Q: The target is a methyl-accepting transducer domain-containing protein from Synergistales: MYTSQQEQSRDVFDPPGALDASGERTLQVRQAASSVGTALTSVLSRIGDFRTFTRSVGAIASKTQALAINAAIEAAKAGEAGRGFSVIAREINDLSTRSKEASREIAATIEEVEERLKTIQDDQQKARDHLFALLAGEGVRRQAPPSEETGGPS

The starting design is an 81-residue minibinder: MNPKLRAILAFQEAVRRVEEAPEGPREGAEAFLRAARRFLEEARGWSPRERRVVARWLRDEARLLRPRLGEDLERFLRELR

Predicted complex (target, then binder):
């Protein structure tokens, strides 16, 4: 008999109907803990993607601002003939500045959310480890060793 | 790409690095001032109208960074006038 990654009972070899009510609760707890851990990892990955997207938006705003400033410079060279373009360039610069500010605020929020999620992930892992230790202790009690290991406590 | 646009982009990149570096406010203000002085040196040959446009822009950038970089930028803002 080759053991799988777990040295637990022969659940893999037994029909599913062999689980009692305690075994069903144990499976439900393991599945919930795994699902939460998977969800946390997935959300952290999405936060990383969102950070990258936010940096891209900020870069676009900065590039747009540079183009607006250059247009304002060219309009200034034209004197009175460039007054209309100077106004437009100033408006674009203002919009780009607002976009840069928004990107900075989003980035700060992303950092805060990421730090909180990492804390939750750490706490969930600790809780999962505690829970699995409790369930393993429960499993050991249910599968008390054969007579050879019950050398009668004094 | 024209030289003026290149100079504007180079300043923006320097400012972005200041914003992304987790340095203290004093070090950030010094880095911003270095970038601004380098840009203004490149702009020495620009017309007075052109220099007024970029001077306003540099003041606006400094004001956006004041909460992070502190009072050292107030002196810079006065010198730009």
């Amino acid at each position: 008999m080759y053991t799988s990654q777990q040295e637990q009972s022969r659940d893999v070899f037994d029909p599913p109907g062999a689980l009692d009510a305690s075994g069903e609760r144990t499976l439900q707890v393991r599945q919930a803990a795994s699902s939460v851990g998977t969800a946390l990892t997935s959300v952290l990955s999405r936060i990383g993607d969102f950070r990258t997207f936010t940096r891209s938006v900020g870069a676009i705003a900065s590039k747009t601002q540079a183009l607006a400033i250059n247009a304002a410079i060219e309009a200034a060279k034209a004197g009175e003939a460039g007054r209309g373009f100077s106004v437009i360039a100033r408006e674009i610069n203002d919009l780009s500045t607002r976009s840069k500010e928004a990107s900075r605020e989003i980035a700060a929020t992303i950092e805060e959310v990421e730090e909180r999620l990492k804390t939750i992930q750490d706490d969930q892992q600790k809780a999962r480890d505690h829970l699995f230790a409790l369930l393993a202790g429960e499993g050991v009690r249910r599968q008390a060793p054969p007579s050879e290991e019950t050398g009668g406590p004094s | 790409m024209n030289p003026k646009l290149r100079a504007i982009l180079a300043f923006q990149e320097a400012v972005r690095r200041v914003e992304e570096a987790p340095e203290g406010p004093r070090e950030g203000a010094e880095a911003f001032l270095r970038a601004a002085r380098r840009f203004l040196e490149e702009a020495r040959g620009w017309s007075p109208r052109e220099r007024r446009v970029v001077a306003r822009w540099l003041r606006d950038e400094a004001r956006l960074l004041r909460p992070r970089l502190g009072e050292d930028l107030e002196r810079f803002l006065r010198e730009l006038r």

Where do they meet?

A: On a mostly helical face of the target, where nonpolar Ala66, Leu67, Ile69, Ala72, Ile73 and Ala76 lie among polar and charged residues. The binder's first helix runs past target Ala66, and its third crosses Ile73 and reaches toward Thr97. Every structure and binding outcome here is computed, not measured.

Q: Each round alters the baseline, the best binder so far. What does L9E+E61Q do to binding strength?

A: Predicted strength increases. In the first helix, Leu9 rests against target Lys63 and Ala66, whereas Glu9 forms a salt bridge with Lys63, plausibly a better match for that charge. In the third, Gln61 gives up Glu61's hydrogen bond to target Gln65 and salt bridge to Lys100, and only grazes them. Binder Arg56 also stops packing against target Arg90. Neither substitution can take sole credit, and both enter the baseline.

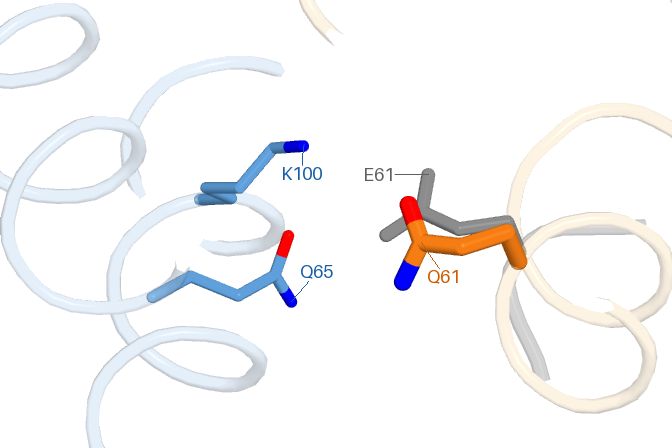
E61Q near target Gln65 and Lys100, with the old side chain gray, the new one orange and target residues blue. Here and below, any dashes link polar atoms that lie close in one sampled model; a bond that most other predictions lack is treated as absent in the text.

Q: What's the binding outcome of R49H+V54A?

A: A large predicted reduction. In the third helix, Arg49 lies against target Ala76 and Gly79, and Val54 against Ile73. Both replacements are shorter and may leave gaps, but the variant has no reliable placement to check this against.

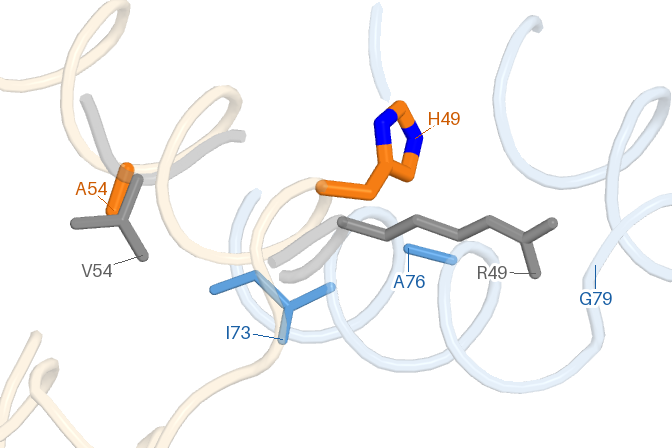
R49H+V54A with target Ile73, Ala76 and Gly79.

Q: I only have budget for variants that improve binding. Does N2A+L5F+E50Y qualify?

A: It doesn't; predicted binding falls steeply. The binder's loop residue Asn2 hydrogen-bonds to target Asn70, which alanine's side chain cannot do. Leu5 sits against target Ala66, Leu67 and Asn70, and Glu50 against Ile73 and Lys77. Aromatic rings might crowd those spots, though the new arrangement is uncertain.

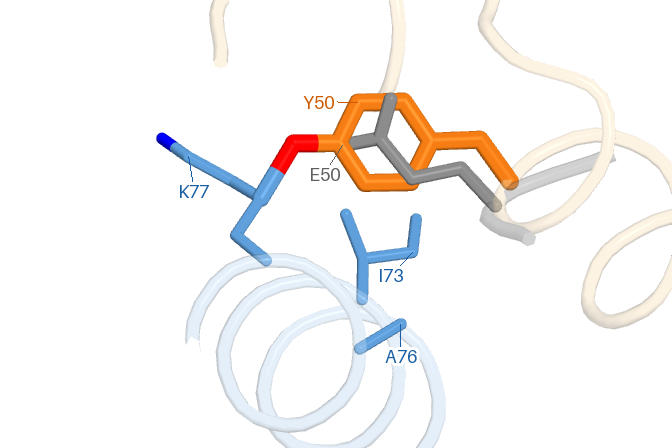
E50Y beside target Ile73, Ala76 and Lys77.

Q: How would you characterise the impact of V53M+Q61W on the bound state?

A: It is predicted to be strongly destabilised. Binder Val53 nestles against target Ala72 and Ile73, while Gln61 only skims Gln65 and Lys100. Methionine may be too long for the first spot, or tryptophan too bulky for the second. No dependable complex emerges to tell which.

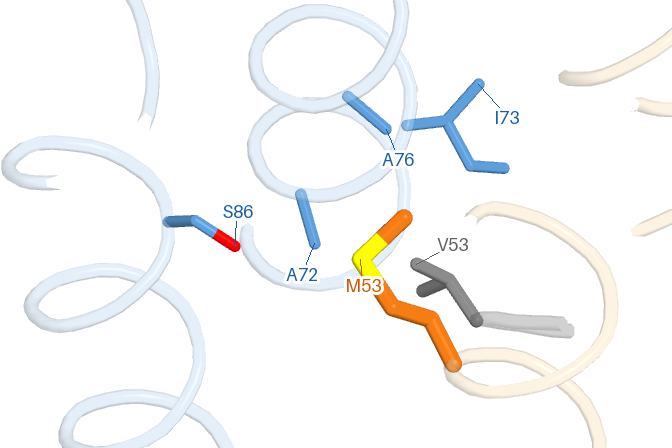
V53M among target Ala72, Ile73, Ala76 and Ser86.

Q: Briefly: E9K+R56H and binding?

A: The pair severely impairs predicted binding and leaves the docking unresolved. Lys9 puts a positive charge where binder Glu9 pairs with target Lys63. His56 should ease the repulsion between binder Arg56 and target Arg90, so the charge reversal is the likelier culprit.

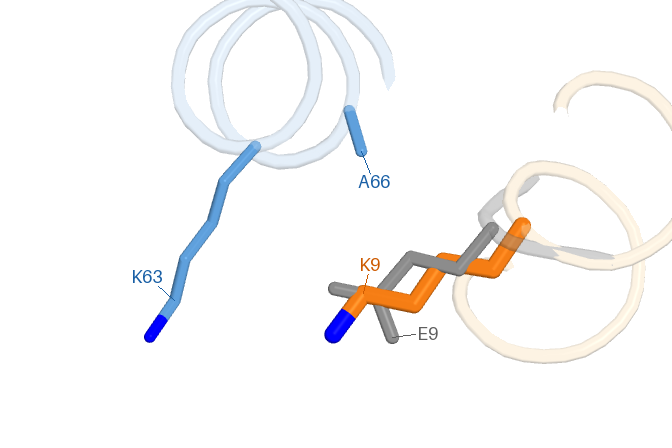
E9K next to target Lys63 and Ala66.

Q: How does K4E+Q61R affect binding strength?

A: Computed strength decreases sharply. In this baseline, first-helix Lys4 leans on target Ile73 and forms a salt bridge with Glu74, despite Lys77 nearby. Glu4 would face Glu74 with a like charge, as Arg61 would target Lys100. Either could hurt, but the binder cannot be placed with confidence.

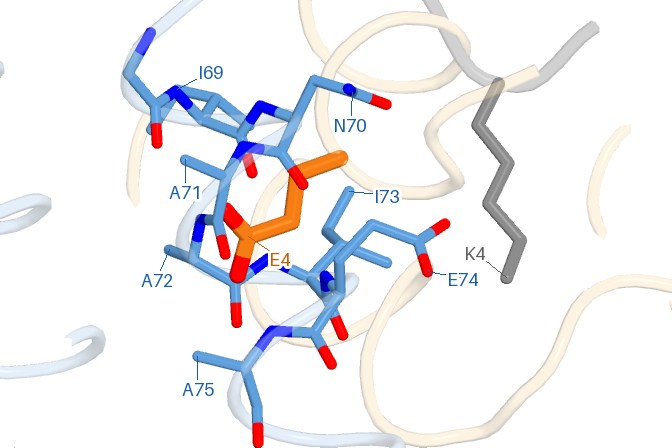
K4E, overlaid on the baseline's pose, beside the target stretch from Ala68 to Ala75.

Q: What outcome does K4E+R49K+R56V give?

A: A large reduction in predicted binding, again without a trustworthy structure. Lys49 keeps Arg49's charge but may cover target Ala76 and Gly79 less well, and Val56 removes a positive charge near target Arg90. Recurring K4E casts suspicion on losing the bridge to target Glu74, without isolating it.

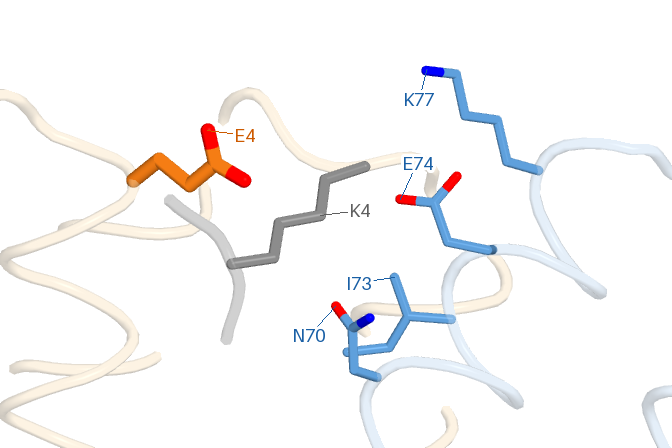
K4E, superimposed on the baseline's pose, with target Asn70, Ile73, Glu74 and Lys77.

Q: Does L5V+E9D qualify for my budget?

A: It doesn't; predicted binding drops a long way. Val5 keeps only target Asn70, losing Ala66 and Leu67. Asp9 loses the bridge to target Lys63 and merely brushes Asn70. Binder Lys4 and Ile8 also lose packing on target Ile73 and Ala66 respectively, although binder Glu19 gains a bridge to Lys100. Both substitutions preserve chemical character while shortening the side chain, suggesting that reach matters here.

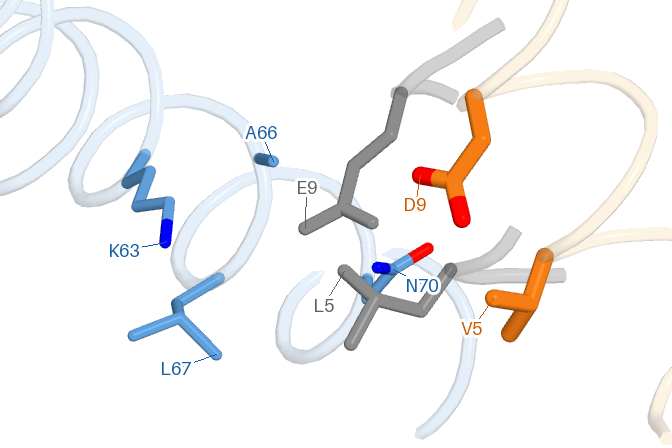
L5V+E9D facing target Lys63, Ala66, Leu67 and Asn70.

Q: What happens to the bound state with Q12V+Q61R?

A: It is heavily destabilised in the prediction, with no clear binding geometry. First-helix Gln12 hydrogen-bonds to the target's Ser62 backbone and to Gln65, and touches Ala66. Valine's side chain cannot make those bonds. Arg61 again brings positive charge near target Lys100, so the blame may be shared.

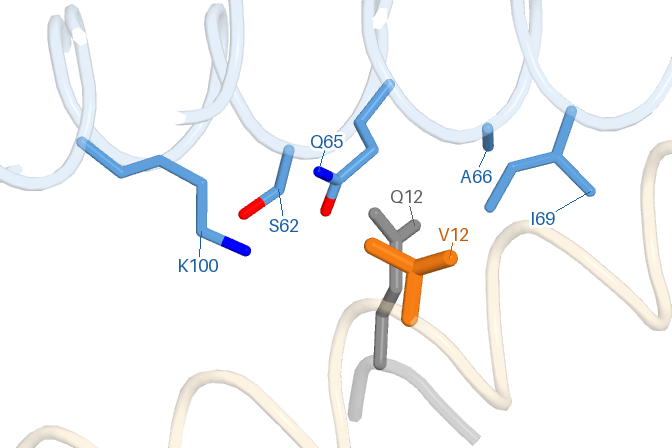
Q12V with target Ser62, Gln65, Ala66, Ile69 and Lys100.

Q: In short: W46Y+V54F and binding?

A: They greatly impair modelled binding. The binder's loop residue Trp46 and helical Val54 both press on target Ile73. Tyrosine offers less surface and phenylalanine needs more room, which may spoil the fit, though the variant's position is too uncertain to say.

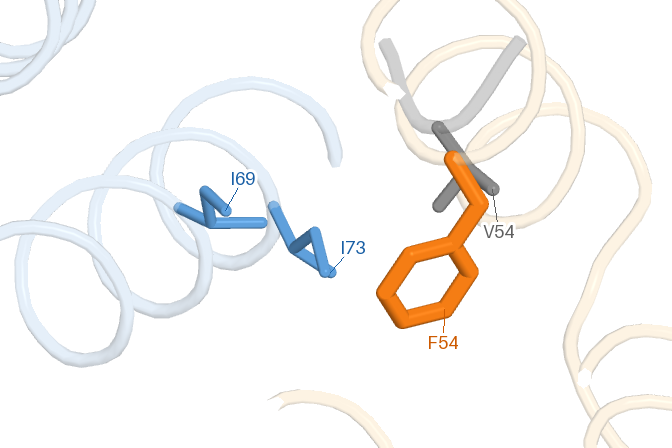
V54F near target Ile69 and Ile73.

Q: Identify the impact of V18I+R56D on binding strength.

A: Predicted strength increases, and this becomes the baseline. Binder position 18, in the first helix, has no persistent target contact before or after. Asp56 has none either, but it removes Arg56's like charge near target Arg90. That relief may help, although His56 and Val56 also remove it in poorly faring combinations, and Ile18 could contribute indirectly.

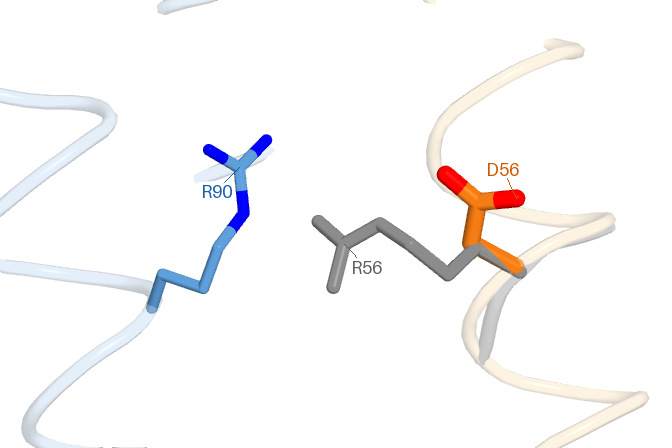
R56D near target Arg90.

Q: And the outcome of L5N+V54I?

A: A major reduction in expected binding, with no settled pose. Asn5 puts a polar amide where Leu5 covers target Ala66 and Leu67, while Ile54 adds bulk against target Ile73. Every replacement at either position so far accompanies a loss, hinting at snug fits, but none comes alone.

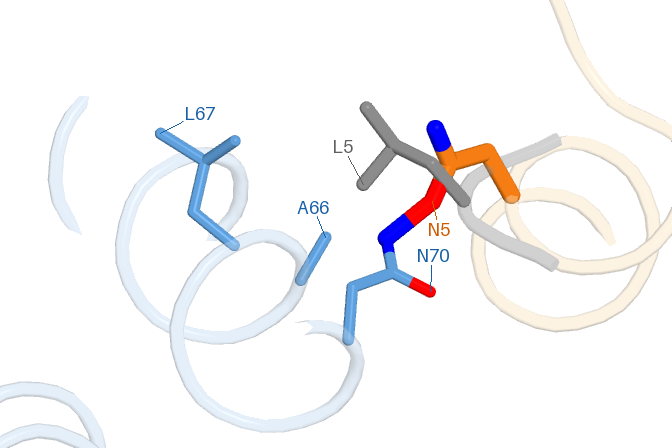
L5N beside target Ala66, Leu67 and Asn70.

Q: Is Q12S+R68K worth a place in the budget?

A: No; predicted binding goes far down, and the interface is undetermined. Serine can hydrogen-bond but is probably too short to span target Ser62 and Gln65 as Gln12 does. In the third helix, Lys68 retains Arg68's positive charge near target Arg104, so it offers no obvious relief.

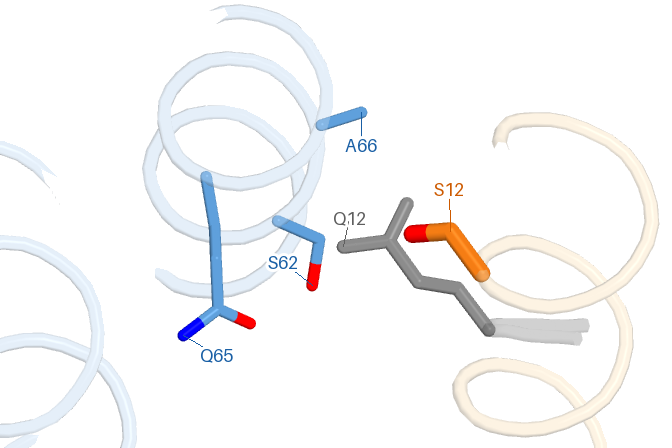
Q12S with target Ser62, Gln65 and Ala66.

Q: How does the bound state respond to Q12P+V53L?

A: The model has it greatly destabilised and gives no credible docking. Proline removes Gln12's hydrogen bonds to target Ser62 and Gln65 and may kink the binder's first helix. Leu53, like methionine earlier, may overfill the space against target Ala72 and Ile73.

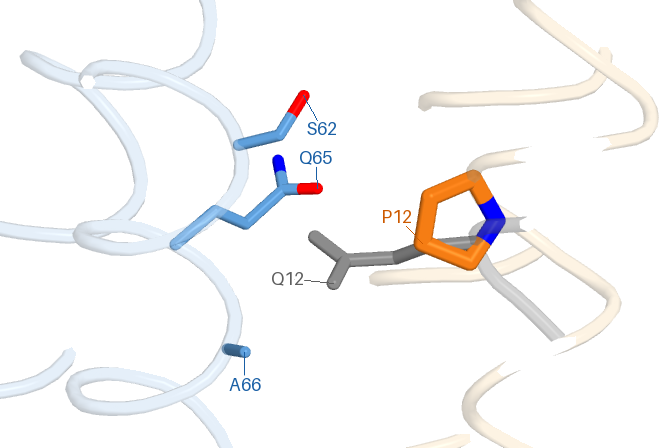
Q12P, laid onto the baseline's pose, near target Ser62, Gln65 and Ala66.

Q: Briefly, E19Q+E50D?

A: It badly impairs predicted binding. Neutral Gln19 cannot keep first-helix Glu19's salt bridge with target Arg104. Asp50 has less reach than Glu50 toward target Ile73 and Lys77, yet stays negative near Glu74. These are inferences, since the variant's pose is unreliable.

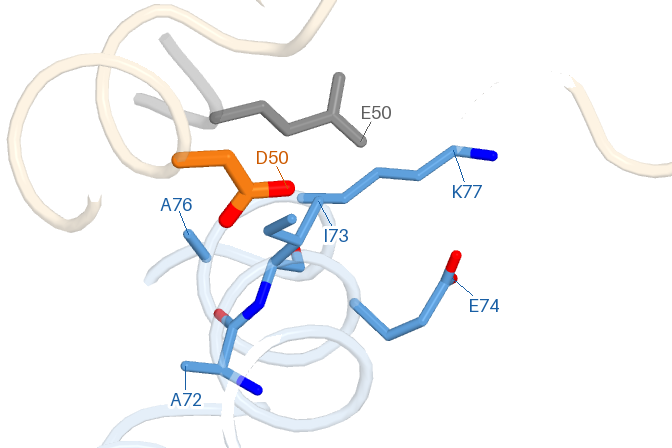
E50D, placed on the baseline's pose, with target Ala72, Ile73, Glu74, Ala76 and Lys77.

Q: What does D56W+W57F+L64V do to binding strength?

A: Computed strength increases, and all three third-helix substitutions are carried forward. Where Asp56 makes no lasting contact, Trp56 lies against target Ile69, Arg90 and Asn93. Phe57 keeps Trp57's contact with Ile69 and adds target Gln65, while Val64, like Leu64, meets target Thr97. Binder Asp60 gains a hydrogen bond to Asn93, and Val54 leaves Ile73. Tryptophan's broad ring suits both a nonpolar side chain and arginine's flat end, a plausible but unisolated source of the gain.

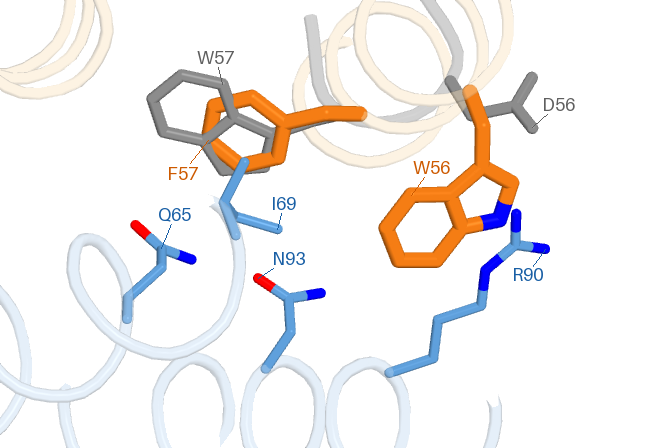
D56W+W57F with target Gln65, Ile69, Arg90 and Asn93.

Q: What's the binding outcome of W56D+R59E?

A: A predicted reduction. Asp56 loses Trp56's packing and hardly reaches target Arg90; binder position 59 has no steady contact either way. Binder Val54 picks up target Ile69 and Ile73, and Phe57 picks up Ala68. However, the binder loses Lys4's bridge to Glu74, Ile8's contact with Asn70 and Gln12's bond to the Ser62 backbone. This supports a role for Trp56, though Glu59 may contribute.

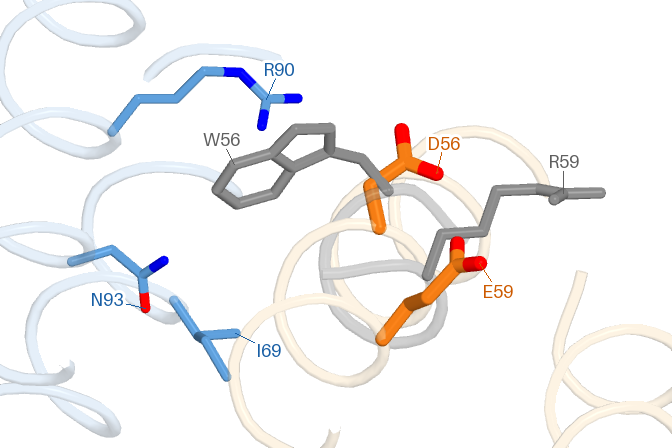
W56D+R59E with target Ile69, Arg90 and Asn93.

Q: Which design is best overall?

A: The one carrying L9E+V18I+R56W+W57F+E61Q+L64V relative to the start. Its predicted binding is far better, with a confidently modelled interface.

Its sequence is: MNPKLRAIEAFQEAVRRIEEAPEGPREGAEAFLRAARRFLEEARGWSPRERRVVAWFLRDQARVLRPRLGEDLERFLRELR

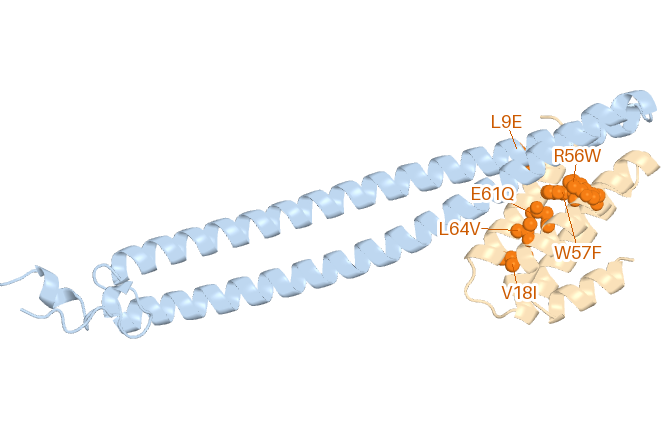
The final complex, with the target pale blue, the binder pale orange and side chains that differ from the start as orange spheres.

Q: So what does this target want from a binder?

A: The predictions favor close-fitting nonpolar side chains along the target's central helix: binder Leu5 and Ile8 over Ala66, Trp46 and Val53 around Ile73, and aromatic Trp56 and Phe57 on Ile69, with Trp56 extending to Arg90 and Asn93.

Around that core, they favor long, complementary polar side chains. Binder Lys4, Glu9 and Glu19 pair with target Glu74, Lys63 and Arg104 respectively, and Gln12 bonds to Ser62 and Gln65. Binder Asn2 and Asp60 add hydrogen bonds to target Asn70 and Asn93, while Arg49 and Glu50 cover the area around Ala76 and Lys77.

They disfavor reversing charge at binder positions 4 and 9, shortening 9 or 12, replacing Leu5, enlarging Val53, resizing Val54, and putting arginine or tryptophan at 61. Because the substitutions always come in combination, these warnings apply more firmly to the combinations than to any single residue.